Designing a minibinder against DNA polymerase III subunit psi

The target was the psi subunit of DNA polymerase III, part of the bacterial clamp loader, from the [Pasteurella] aerogenes-[Pasteurella] mairii-[Actinobacillus] rossii complex.

Target sequence: MPVATHIRLIIIAEQEITPQPLLSDILHSLNLQISDCLRIDFDFVPHLNLQHHVDYWLLSDNQEKIDRTLSQCPQVQHQWQSPAWQTLRQSPQAKRQLWQQMQKSH

Starting binder, 69 residues: NIIDIILKEFIDFLEIIIEILEELKKKLEEEAEEGGDEELEKIISILERIISMLKRIVGKYKFLRSINQ

A model of the two together, with the target as the first chain:
Amino acid sequence: MPVATHIRLIIIAEQEITPQPLLSDILHSLNLQISDCLRIDFDFVPHLNLQHHVDYWLLSDNQEKIDRTLSQCPQVQHQWQSPAWQTLRQSPQAKRQLWQQMQKSH
Amino acid sequence: NIIDIILKEFIDFLEIIIEILEELKKKLEEEAEEGGDEELEKIISILERIISMLKRIVGKYKFLRSINQ
Repeated sequence: MPVATHIRLIIIAEQEITPQPLLSDILHSLNLQISDCLRIDFDFVPHLNLQHHVDYWLLSDNQEKIDRTLSQCPQVQHQWQSPAWQTLRQSPQAKRQLWQQMQKSH
Repeated sequence: NIIDIILKEFIDFLEIIIEILEELKKKLEEEAEEGGDEELEKIISILERIISMLKRIVGKYKFLRSINQ
């Protein structure tokens, strides 16, 4: 599956993340809009076909799944990791840790 | 919390500045289309970079505010 050249971030999650204020705030902190992002599940990663470097954001409560999937990600520029979306929404500590990752890289 | 209030006021201020700069950019783009002025396009490019930087700053502070919500 070819990835469009305007895509700058691939968001990998177990469940679809619908547009909502927290997602928009996180993306805006990276100078991104939702239209700059490709949202996929973990099983789709082997099917990615990229002609350009992209950032990745992997969301799961299972760290081994994150590690395994990240090793399959092509043309990684920056990568950020967090718990699954529902866990992230409810955890100030997880949000703070994600924020810190994004400030160091971007 | 006084820190959160200050942060909200700062974000609101920056959003007003961005709105003013985007309106200015729009007016300059309209003039550049009419005249093809190379200096004017250079100014528009600088303005676009400033607007982009301000939007990134606003996004970072909004994310920061959301940590405890």

The site lay mainly on two helical stretches of the target, around Asp25 to Ser29 and Pro92 to Gln103, and on the loop holding Asn31. The binder faced it with its second helix. Each round mutated the baseline, the best design so far. All structures and changes in binding here were predicted, not measured.

1. Phe63Tyr made a poorer predicted binder and was dropped. The binder's Phe63 had nestled against the target's Ile26, Ser29, Leu98 and Trp99. The variant could not be placed reliably, but a hydroxyl was plausibly unwelcome in such a greasy patch.

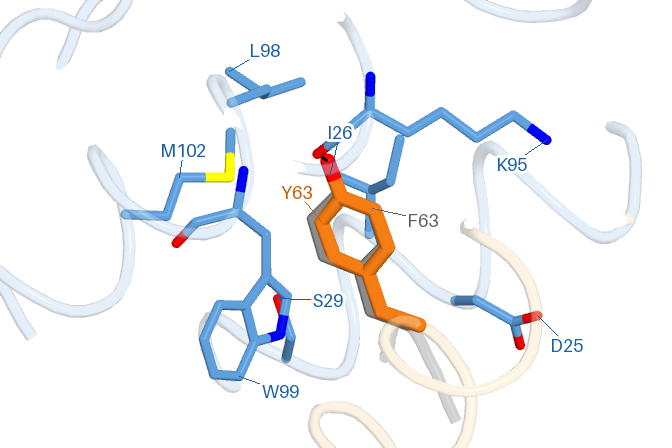
Phe63Tyr near target Ile26, Leu98 and Trp99, with the old side chain gray, the new one orange and target residues blue. In every panel, a dashed line is a polar contact in that particular model; the text goes by what most predictions agree on, which may be fewer bonds.

2. With Arg56Phe + Leu64Val, the modelled interface improved, and both entered the baseline. Arg56 had touched the target's Asn31 and hydrogen-bonded to His106, whereas Phe56 lay against Ser29 and Asn31. Val64 kept the leucine's contact with target Trp99. The binder's Lys60 also gained contact with that ring and a hydrogen bond to the Ser29 backbone. The helix may have settled more snugly, though neither mutation could be credited alone.

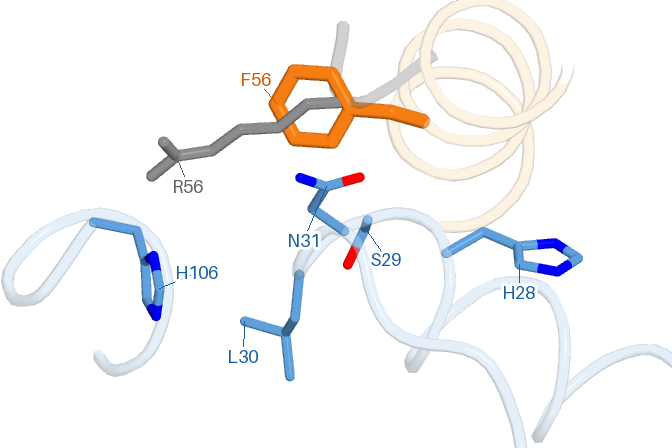
Arg56Phe beside target Ser29, Asn31 and His106.

3. Lys60Met + Val64Phe left predicted binding about level, and the baseline stood. Met60 still rested on the target's Ser29 and Trp99 but gave up the lysine's hydrogen bonds to Ser29 and Gln103. Phe64, like valine, touched Trp99. Either those bonds mattered little or the added nonpolar surface compensated.

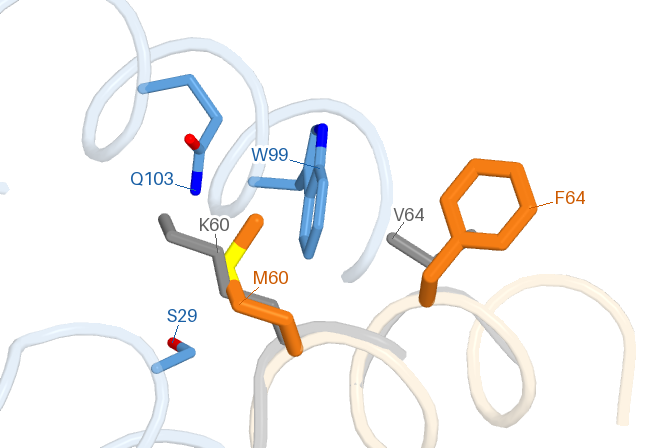
Lys60Met + Val64Phe with target Ser29, Trp99 and Gln103.

4. The Phe56Leu + Gly59Glu variant was predicted to bind far more weakly and was discarded. Phe56 had covered the target's Ser29 and Asn31, while Gly59 only grazed Asp25, His28 and Ser29. No dependable pose emerged. Glutamate may have crowded that surface and repelled Asp25, but this pair could not separate the two mutations.

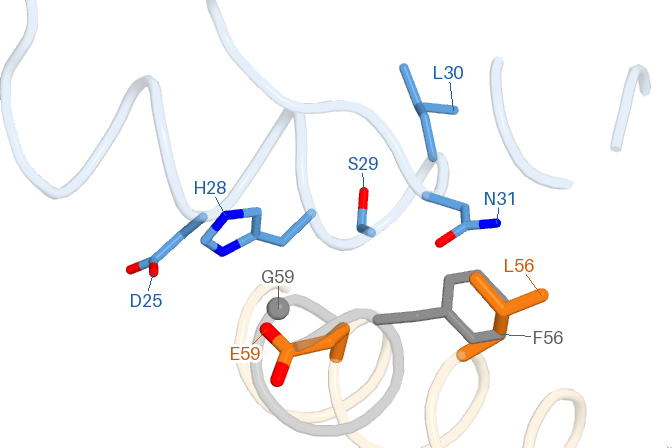
Phe56Leu + Gly59Glu near target Asp25, His28, Ser29 and Asn31.

5. Ile67Leu was predicted to diminish binding sharply, so isoleucine stayed. Near the binder's C-terminus, it leaned on the target's Lys95, Arg96 and Trp99, and the variant had no trustworthy pose. Leucine is equally large and similarly hydrophobic but branches farther from the backbone, which suggested that shape mattered here.

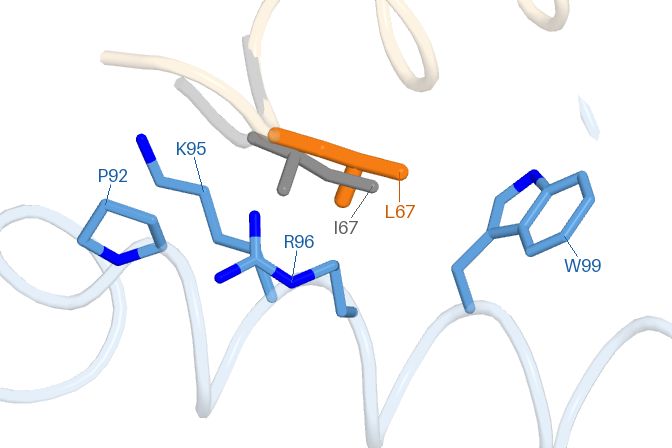
Ile67Leu beside target Lys95, Arg96 and Trp99.

6. Gly59Tyr gave a much poorer predicted binder and was rejected. Its placement was too uncertain to read contacts from. Glycine, having no side chain, probably let the binder's helix pass close to the target's Asp25, His28 and Ser29, where a ring would not fit.

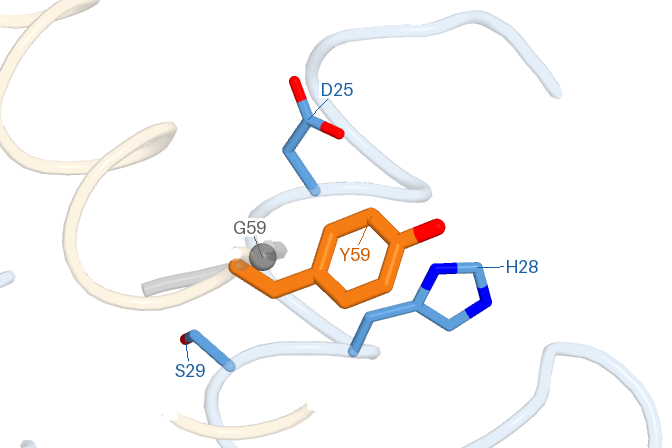
Gly59Tyr facing target Asp25, His28 and Ser29.

7. Leu7Lys was predicted to boost binding and joined the baseline. Neither residue, on the binder's first helix, touched the target consistently, and the binder's Lys60 lost its hydrogen bond to the backbone of target Ser29. The contacts did not explain the gain.

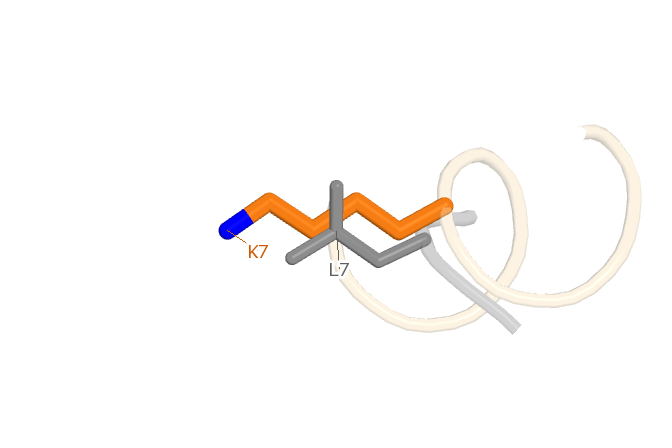
Leu7Lys, with no target residue close enough to draw.

8. Under Lys60Gln + Lys62Phe, the modelled interface deteriorated greatly, and both lysines were retained. Lys60 had lain across the target's Ser29 and Trp99 and bonded to Gln103, but Gln60 only hydrogen-bonded to Trp99. Phe62 spread from Asp25 onto His28 and Ser29. The binder shifted, so that its Glu15 bonded to His28, its Arg65 paired with Asp25 and its Phe63 reached Arg96. Its Lys55 meanwhile left His28, and its Phe56 left Ser29 and Asn31. The new contacts apparently could not replace the old fit.

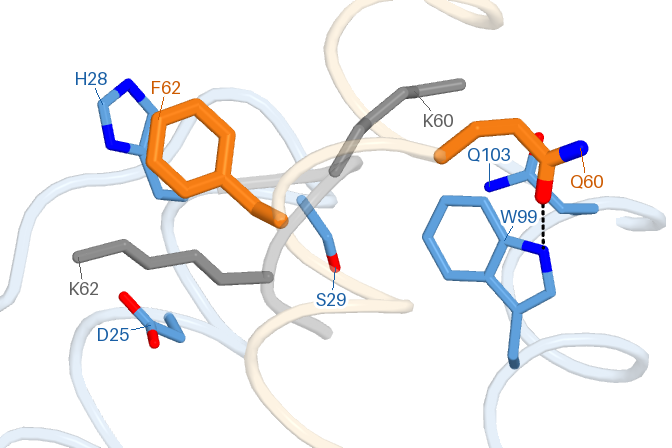
Lys60Gln + Lys62Phe among target Asp25, His28, Ser29 and Trp99.

9. The Ile67Glu variant was predicted to bind much more weakly and was set aside, with no reliable pose. The target's Lys95 and Arg96 might seem to invite an acid, but isoleucine had probably been using their hydrocarbon stems, along with Trp99, as a shaped nonpolar seat.

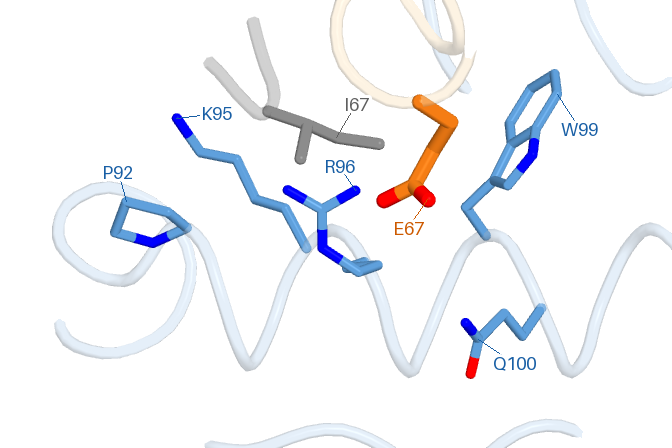
Ile67Glu, laid onto the earlier pose, near target Lys95, Arg96 and Trp99.

10. Gly59Asp was predicted to diminish binding severely, so glycine remained. Again the binder could not be positioned with confidence. Repulsion from the target's Asp25 may have contributed, but lack of room was the simplest explanation covering aspartate, glutamate and uncharged tyrosine.

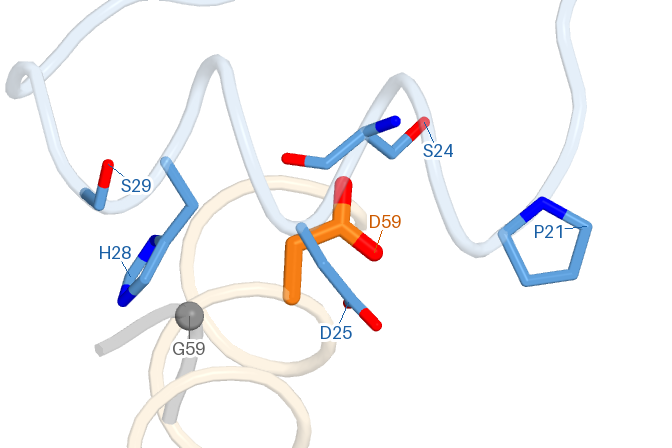
Gly59Asp opposite target Asp25, His28 and Ser29.

11. Phe56Ser produced a better predicted binder, which became the baseline. The ring's contacts with the target's Ser29 and Asn31 gave way to a hydrogen bond with the Ser29 backbone, while the binder's Lys60 lost its bond to Gln103. A small hydroxyl seemed to suit this polar edge better than a bulky ring.

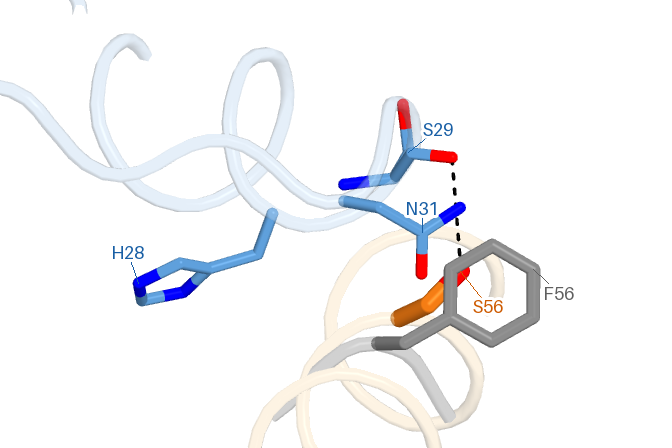
Phe56Ser beside target His28, Ser29 and Asn31.

12. Asp4Glu + Lys42Glu made no appreciable difference to predicted binding, and neither was kept. These positions, on the binder's first and second helices respectively, had no lasting contact with the target before or after.

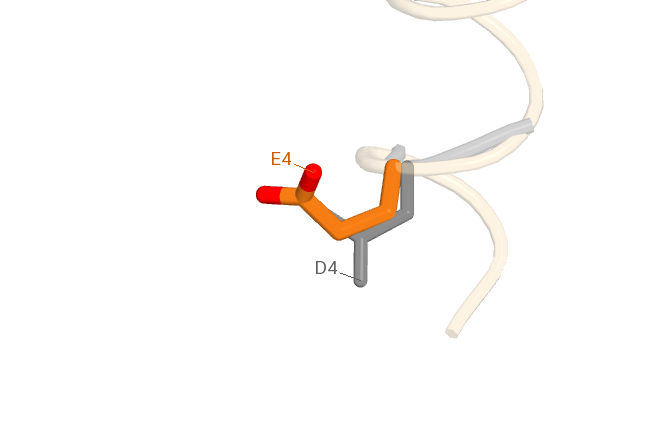
Asp4Glu, with no target residue within drawing range.

13. With Lys42Glu alone, the modelled interface was essentially unchanged, as was the baseline. Reversing a charge away from the contact surface seemed to matter little.

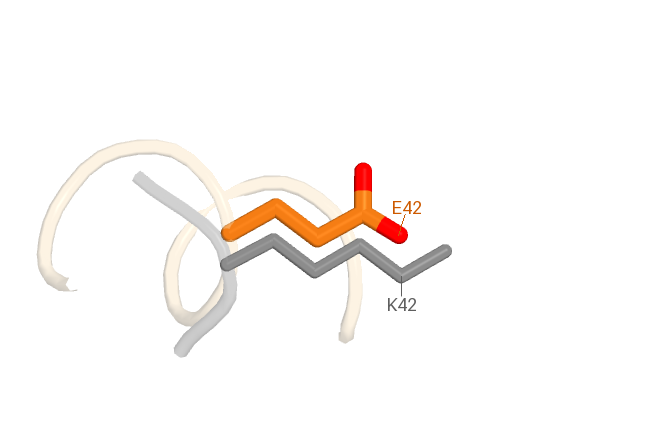
Lys42Glu, with no target residue near enough to show.

14. Lys62Arg + Phe63Tyr was predicted to weaken binding and was not adopted. Arg62 kept the lysine's contact with the target's Asp25 and added a salt bridge. Tyr63 still touched Ile26 and Trp99, but traded Leu98 for Lys95 and gained hydrogen bonding to the target backbone. Given round 1, tyrosine was the likelier cause, its polar bonds perhaps failing to repay a disturbed hydrophobic fit.

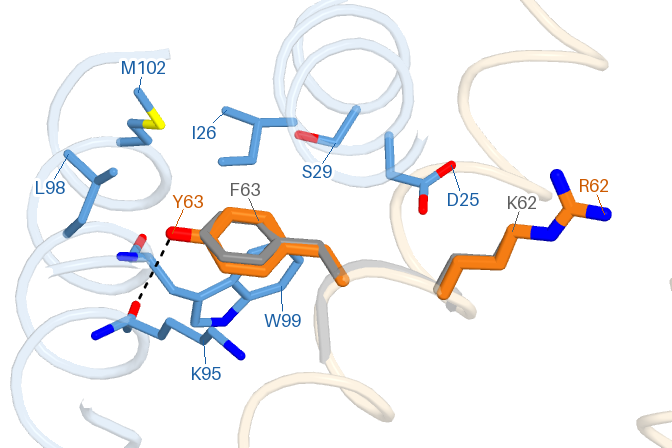
Lys62Arg + Phe63Tyr with target Asp25, Ile26, Lys95, Leu98 and Trp99.

15. The Glu31Ala variant was predicted to bind about as tightly as the baseline and was not taken forward. Position 31 of the binder, on its first helix, had no steady partner on the target with either side chain.

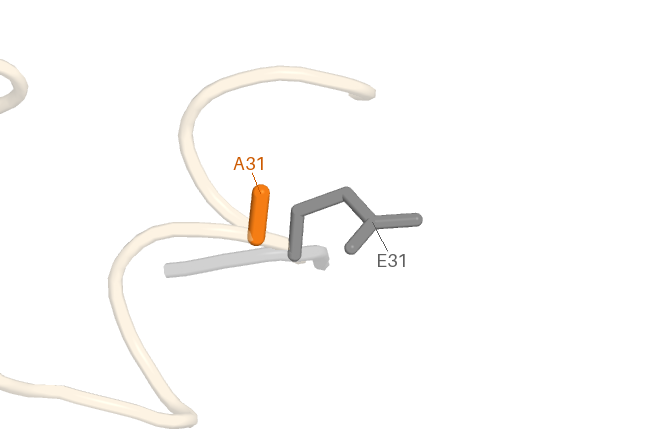
Glu31Ala, with no target residue close enough to appear.

16. Lys60Phe + Lys62Glu yielded a far poorer predicted binder and was abandoned. Phe60 held on to the target's Trp99 but lost Ser29, and the binder's Ser56 lost its bond to the Ser29 backbone. Glu62 still touched Asp25, now setting acid against acid. Both repulsion and a loosened hold on Ser29 were plausible causes.

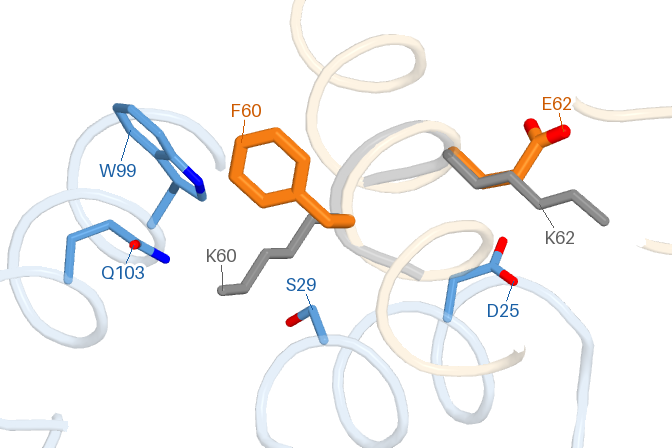
Lys60Phe + Lys62Glu near target Asp25, Ser29 and Trp99.

17. With Ile67Tyr, the modelled interface deteriorated, and isoleucine again stayed. Tyrosine kept the target's Lys95, Arg96 and Trp99 and reached Pro92, while the binder's Phe63 picked up Lys95. The wider contact did not account for the decline. Together with leucine and glutamate, it pointed to a preference for isoleucine's compact shape.

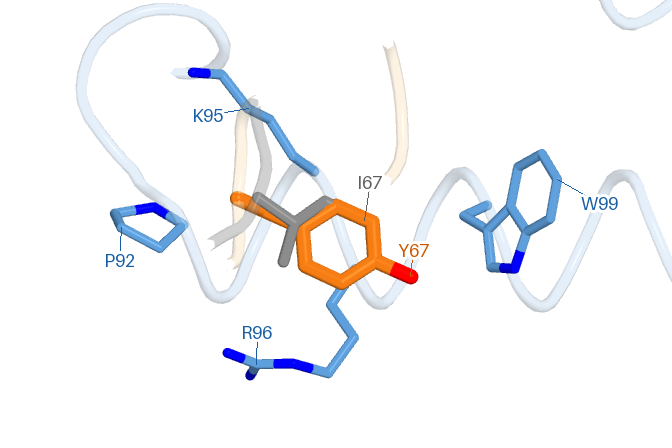
Ile67Tyr against target Pro92, Lys95, Arg96 and Trp99.

18. The Ser52Arg + Met53Asp variant was predicted to bind more tightly and became the baseline. Both old residues had merely brushed the target's Asn31. Arg52 hydrogen-bonded to its backbone, lay along Gln33 and formed a salt bridge with Asp36, despite approaching the positive Arg8. Asp53 also hydrogen-bonded to Asn31. The pair seemed to complement this polar region, although their separate shares were unknown.

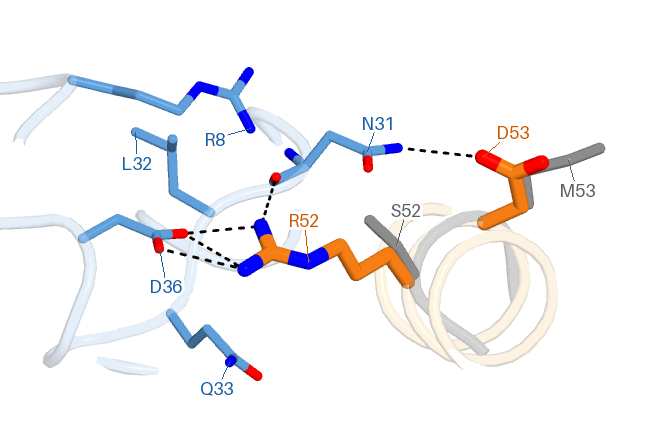
Ser52Arg + Met53Asp with target Arg8, Asn31, Gln33 and Asp36.

The best design was that of round 18, differing from the start by Leu7Lys + Ser52Arg + Met53Asp + Arg56Ser + Leu64Val. It was a far better predicted binder than the starting design, with a confidently modelled interface.

Final sequence: NIIDIIKKEFIDFLEIIIEILEELKKKLEEEAEEGGDEELEKIISILERIIRDLKSIVGKYKFVRSINQ

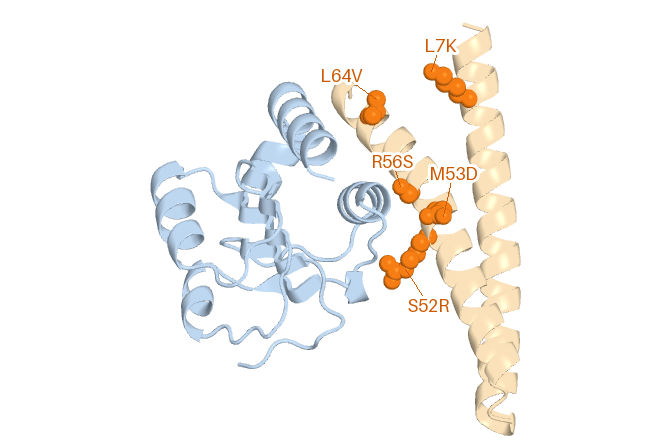
The final complex, with the target pale blue, the binder pale orange and side chains that differ from the start as orange spheres.

For this target, the predictions favored a helix with a closely fitted hydrophobic end and a polar stretch before it. The binder's Phe63 belonged against the target's Ile26, Leu98 and Trp99, and its Ile67 against Lys95, Arg96 and Trp99. Val64 also touched Trp99, and the backbone of Ser66 bonded to Lys95. Midway, the models favored glycine at binder position 59 and a long, flexible side chain at 60 spanning target Ser29 and Trp99, with binder Lys55 on His28 and Lys62 beside Asp25. At the polar end, they favored a small hydrogen-bonding residue at 56 for the Ser29 backbone, and the binder's Arg52 and Asp53 together for Asn31 and Asp36.

The predictions argued against tyrosine at 63, against leucine, glutamate or tyrosine at 67, and against adding bulk or an acid at 59. They also disfavored the paired changes that took the positive charge from 62 and the contact with target Ser29 from 60. Extra contacts did not help predicted binding when they came at the expense of this fit.